# Shaping a minibinder against a MepB family protein

The target is a MepB family protein from Myroides, possibly a single domain of it, and the binder is a helical minibinder of 94 residues.

Target sequence: MQIYLNHLQANVSISNPMTPLTELSPIHEKNEYNAHTFKIGEKKVIYRQAKITPKKIGLFVAIWKRNKQGITQPYQTDDAFDFMMISVQTDKCNGYFLFPKEVLGSLGIISTNNKEGKRGMRVYPTLETDMNKQALKTYHSQISFFHVVK

Starting binder: PTIDQIKKFYNSIVKQYEKLLRDIKKYKASGGDLKDEEDVDITFIVIDDEMNAYEEELKEFKKTPDYKKYKKEFDMYLNKYKELKKKYKKLRSQ

The target's site has an aromatic middle, F60 and W64, bordered by the basic K56, R66 and R119. The binder's second helix lies across it, while the first meets the target's stretch from Q69 to T72. All structures and outcomes here are computed predictions, not measurements.

## 1. Q5Y and K8S

What happens when the first helix receives Q5Y and K8S? The modelled interface is about as good as before, so the starting design stays.

Binder residue 5 moves from the target's Q69 to R66 and G70. The binder's K8 only grazes the target, whereas the short serine hydrogen-bonds to the backbone of Q69. The pose shifts, and binder E50 loses its hydrogen bond to target T72, so gains and losses may cancel.

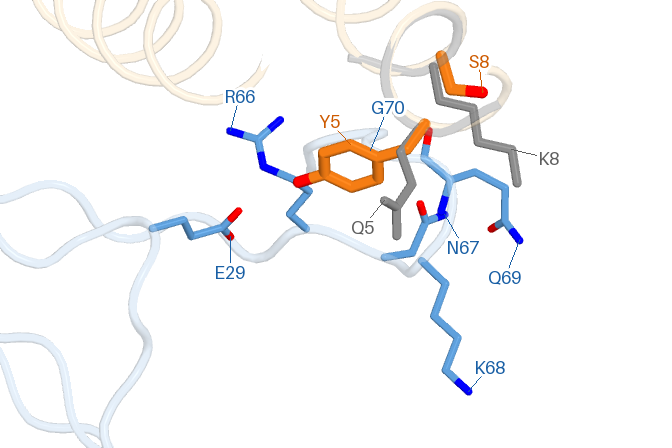
Q5Y and K8S near target R66, Q69 and G70, with the old binder overlaid on the new pose, old side chains gray, new ones orange and target residues blue. Here and below, any dashes link polar atoms that lie close in one sampled model; only those that persist from model to model count as bonds in the text.

## 2. K8N and E57D

How does the binder fare with K8N and E57D? The pair is expected to help greatly, and this mutant becomes the best design so far.

Both original residues merely brush the target. Now binder N8 hydrogen-bonds to the backbone of target Q69 and rests against I71, while binder D57 forms a salt bridge with target R66. In the shifted pose, binder Q5 also bonds to the backbone of target K68. These polar anchors plausibly explain the gain, though neither substitution can be credited alone.

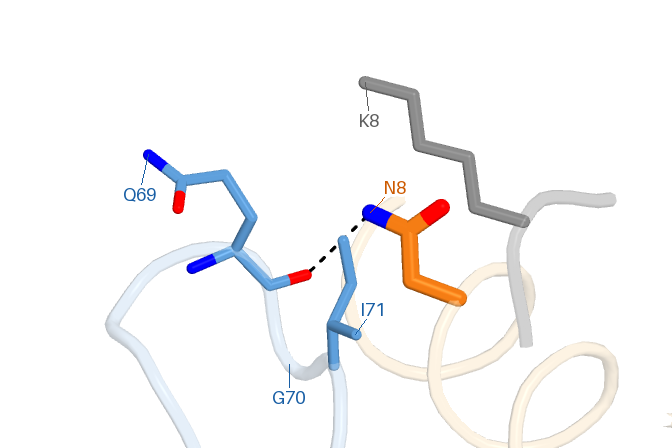
K8N beside target Q69, G70 and I71.

## 3. N8Y and E50T

What if N8Y comes together with E50T? The modelled interface deteriorates sharply, and the mutant is set aside.

Tyrosine touches target Q69 but lacks asparagine's backbone hydrogen bond, and binder Q5 and S12 lose their bonds to the target backbone too. Threonine stays against target W64 but gives up glutamate's hydrogen bond to T72 and salt bridge with R119. From this mutant alone, either set of losses could be responsible.

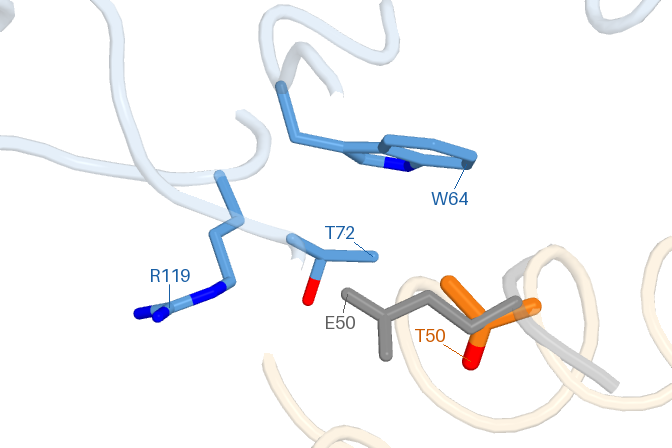
E50T among target W64, T72 and R119.

## 4. I45G and E50T

And if E50T is paired with I45G? The modelled interface improves, and both substitutions are carried forward.

Threonine sheds the same polar contacts, and glycine all but abandons isoleucine's contact with target F60. However, binder I42 now settles against target F60 and M121, and binder E38 hydrogen-bonds to target T138. Removing bulk may let the helix seat better. Since E50T appears in both mutants, N8Y looks the likelier cause of the previous decline.

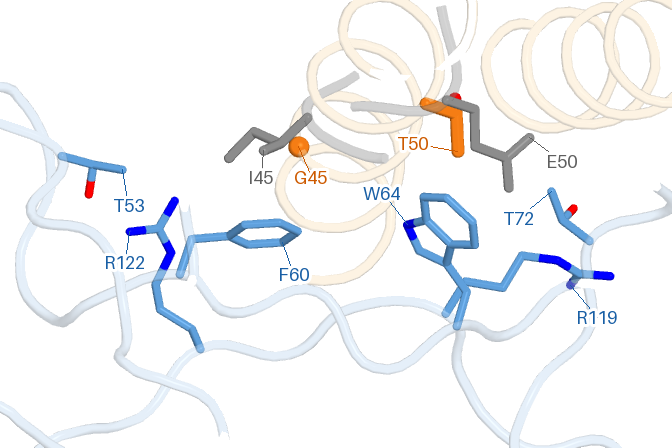
I45G and E50T with target F60, W64, T72 and R119.

## 5. D49S

What does D49S do on its own? It is expected to help, and it joins the best design so far.

The binder's aspartate hydrogen-bonds to target Y33 but sits close to the negatively charged E32. Serine stays against Y33 and hydrogen-bonds to target W64, while binder N52 and A53 gain contact with target E32 and E29, respectively. A small, neutral side chain probably relieves the repulsion and lets the helix approach this acidic edge.

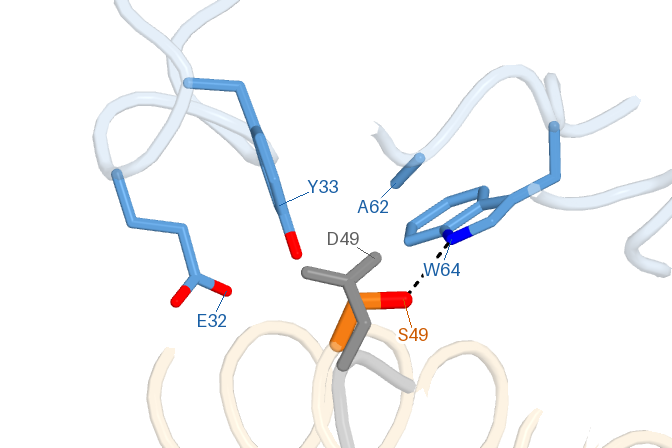
D49S near target E32, Y33 and W64.

## 6. T50Q and M76F

Do T50Q and M76F make a difference? Hardly any is predicted, and neither is kept.

Like threonine, glutamine lies against target W64, and it also reaches T72 with a hydrogen bond. Binder residue 76, on the third helix, has no lasting contact in either form. An added hydrogen bond need not pay, perhaps because its partners must give up water to form it.

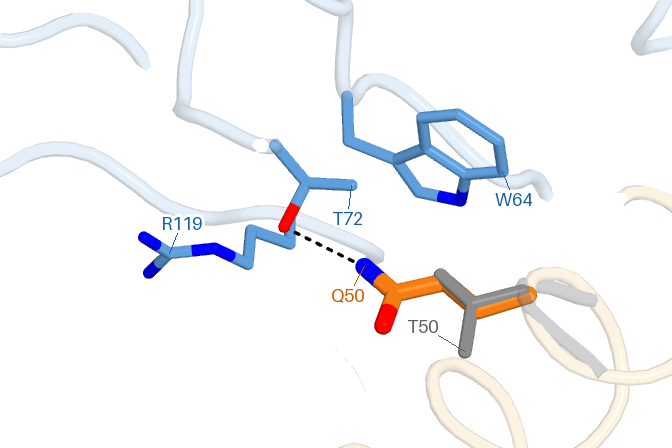
T50Q beside target W64, T72 and R119.

## 7. N8Y and E38K

Where does combining N8Y with E38K lead? The pair is expected to hurt, so the best design so far stands.

Tyrosine again forfeits the bond to the backbone of target Q69, and the neighbouring bonds from binder Q5 and S12 again disappear. Lysine touches target Q134 but lacks glutamate's hydrogen bonds to Q134 and T138. Both ends of the interface lose polar contacts, and the cost may be shared.

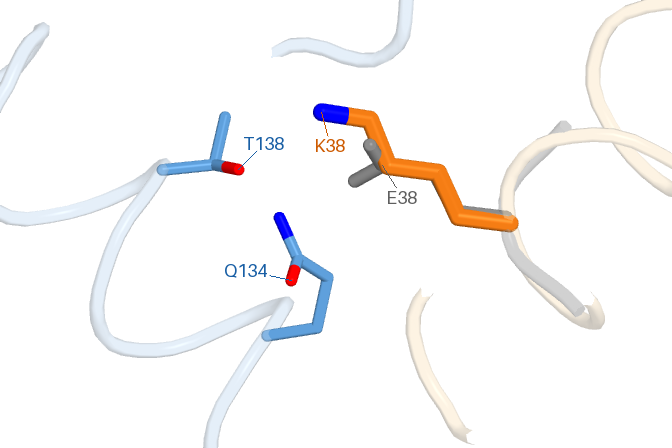
E38K facing target Q134 and T138.

## 8. N8H and V46R

How does the site respond to N8H and V46R? The modelled interface deteriorates severely, and both are dropped.

This mutant cannot be placed reliably, so there are no new contacts to explain the result. Binder V46 had rested against target R119, where an arginine could bring both crowding and repulsion. Histidine might also disturb the bond from binder N8 to target Q69, but both ideas are conjecture.

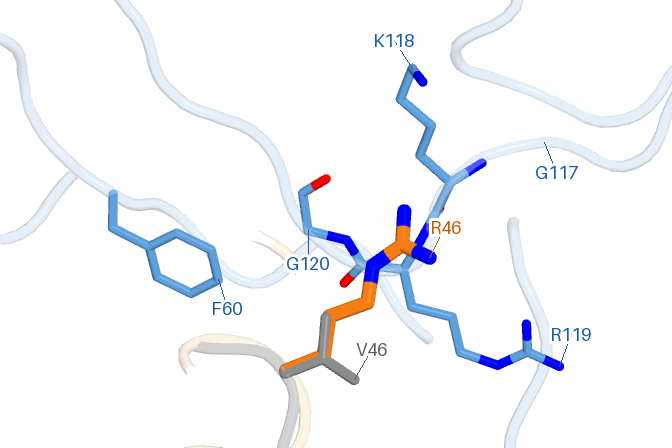
V46R overlaid on the earlier design's pose, near target F60, K118 and R119.

## 9. E38V and I42W

What should we expect from E38V with I42W? They are predicted to hurt badly, and the mutant goes no further.

Valine touches target Q134, but its side chain cannot make glutamate's hydrogen bonds. Binder I42 fits against target F60, G120 and M121; tryptophan keeps M121 but otherwise meets K118 and R122. Binder T50 also loses target W64, suggesting that the large ring may displace the helix.

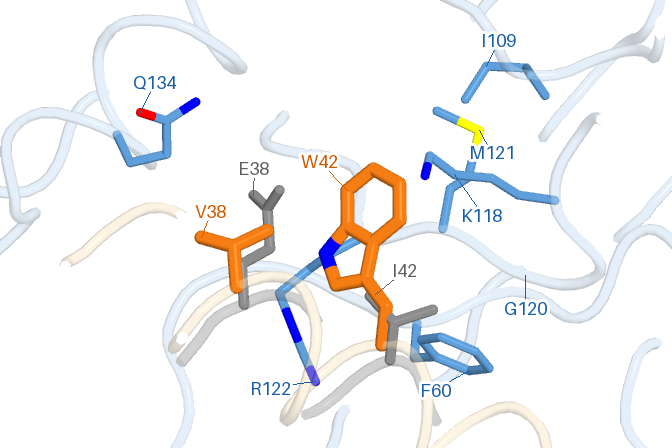
I42W and E38V with target F60, M121, R122 and Q134.

## 10. D4E and V46L

D4E and V46L each add one carbon, but does that matter? The modelled interface deteriorates, and neither is retained.

Binder residue 4 goes from skimming target Q69 to having no stable contact. Leucine keeps valine's contact with target R119 and adds F60, yet binder S12 loses target T72 and binder A53 loses target E29. The extra local packing may come at the expense of fit elsewhere.

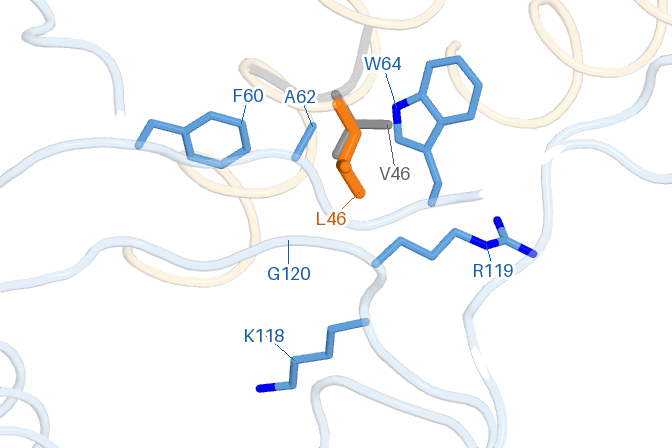
V46L among target F60, W64 and R119.

## 11. S49V

What follows from S49V alone? A large deterioration of the modelled interface, so serine stays.

Valine contacts target Y33, A62 and W64, but has no hydroxyl to preserve serine's hydrogen bond to W64. Binder N52 and A53 also lose their packing against target E32 and E29. Despite its aromatic neighbours, this position seems to favor something small and polar.

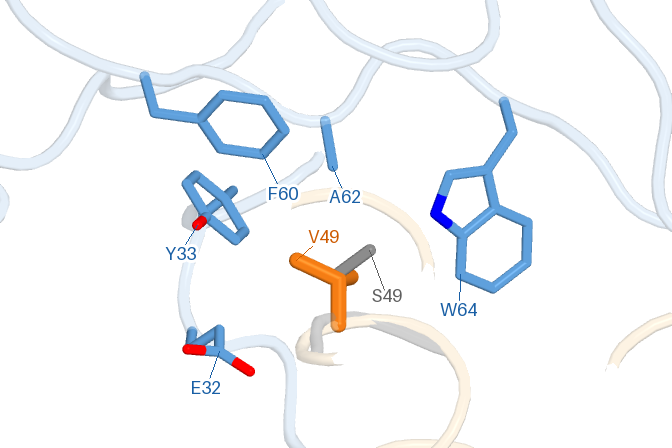
S49V beside target Y33, A62 and W64.

## 12. Q5E and G45L

Which way do Q5E and G45L move the design? The modelled interface holds roughly level, and the best design so far is unchanged.

Glutamate stays against target G70 but cannot donate glutamine's hydrogen bond to the K68 backbone. Leucine gains packing on target T53 and F60, while the links from binder E38 to target T138 and binder D41 to target K56 vanish. New packing may offset the polar losses.

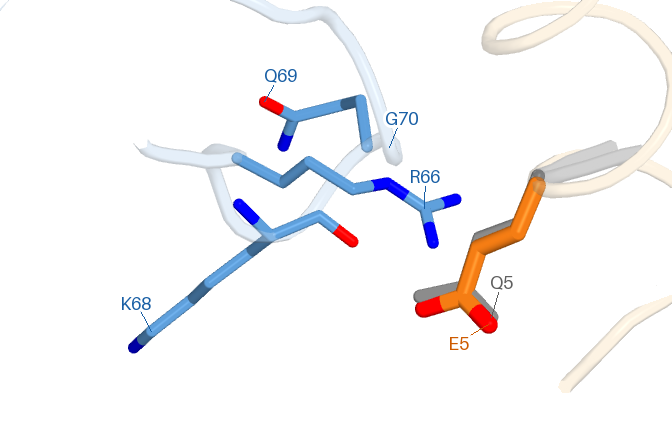
Q5E near target K68, Q69 and G70.

## 13. I42L and T50M

What about I42L with T50M? They are expected neither to help nor to hurt appreciably, and are not adopted.

Leucine retains isoleucine's contacts with target F60 and M121, though not G120. Methionine keeps threonine's contact with target W64 and adds T72. With the main hydrophobic contacts preserved, both positions appear to allow some variation in shape.

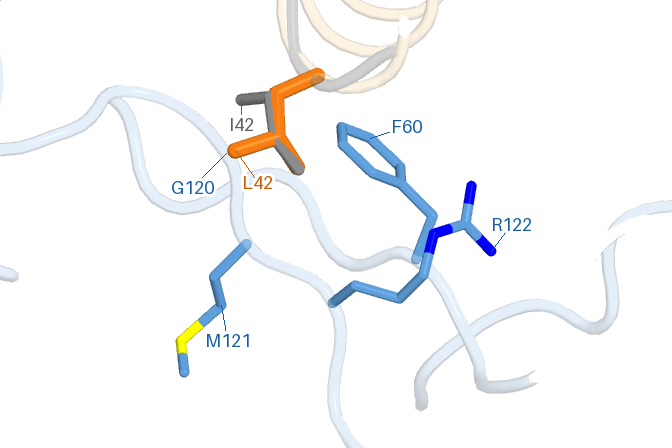
I42L with target F60, G120 and M121.

## 14. E38L

How much changes with E38L alone? The modelled interface comes out much the same, and glutamate remains.

Leucine still lies against target Q134 but cannot hydrogen-bond to it or to T138. Those bonds therefore seem dispensable, which points toward N8Y and I42W as the main liabilities in mutants 7 and 9, although lysine and valine need not behave like leucine.

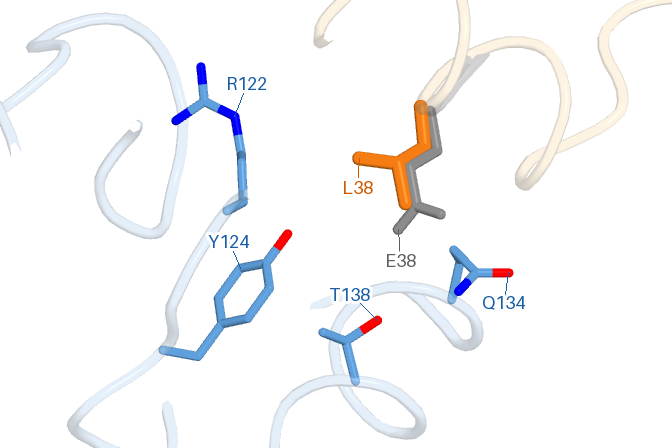
E38L facing target Q134 and T138.

## 15. G45I and S49N

What comes of G45I together with S49N? The combination is expected to hurt considerably and is not carried forward.

Isoleucine regains contact with target F60. Asparagine hydrogen-bonds to target E32 as well as W64, but loses serine's contact with Y33. Farther along, binder E38 loses its hydrogen bonds and binder D41 its salt bridge to target K56. Enlarging two residues one turn apart may pry the helix from its seat.

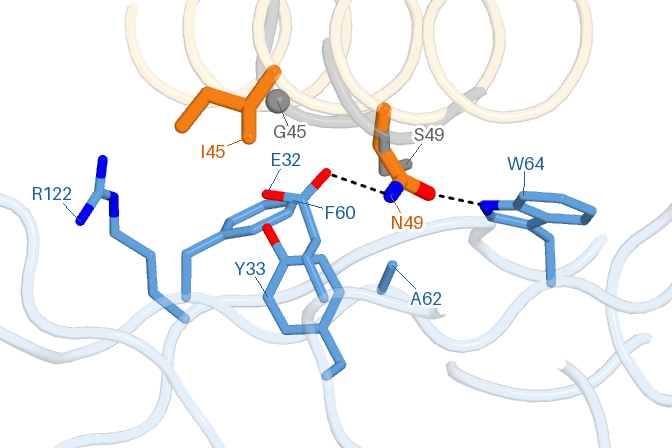
S49N and G45I near target E32, Y33, F60 and W64.

## What does this target want from a binder?

The best design overall is mutant 5, which carries K8N, I45G, D49S, E50T and E57D. Its interface is confidently modelled and is predicted to be far better than the starting one.

Final binder: PTIDQIKNFYNSIVKQYEKLLRDIKKYKASGGDLKDEEDVDITFGVIDSTMNAYEEDLKEFKKTPDYKKYKKEFDMYLNKYKELKKKYKKLRSQ

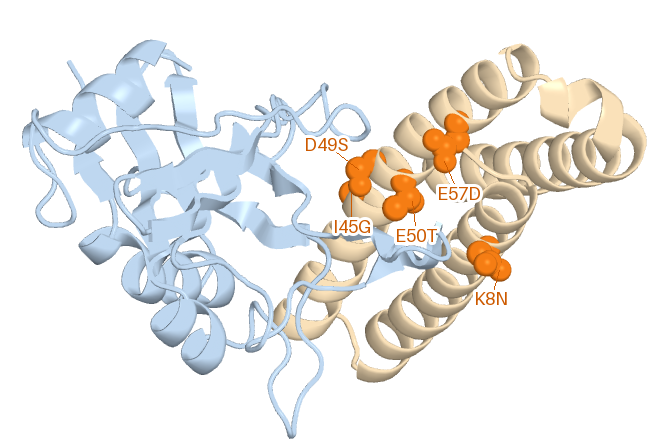
The whole final complex, with the target pale blue, the binder pale orange and side chains that differ from the start as orange spheres.

On the binder's first helix, the predictions favor polar side chains that bond to the target backbone, especially N8, supported by Q5 and S12. On the second, they favor a medium hydrophobic residue at 42 against target F60 and M121, a compact valine at 46, and a small, neutral serine at 49 bonding to target W64, the preference best supported by single substitutions. Acidic binder residues D41 and D57 complement the target's basic rim.

Binder positions 38 and 50 appear more permissive, and 45 accepts glycine or, in one pairing, leucine. The predictions disfavor aspartate or valine at 49. On the less certain evidence of paired substitutions, they also argue against aromatic rings at 8 or 42, larger side chains at 46, and enlarging 45 and 49 together.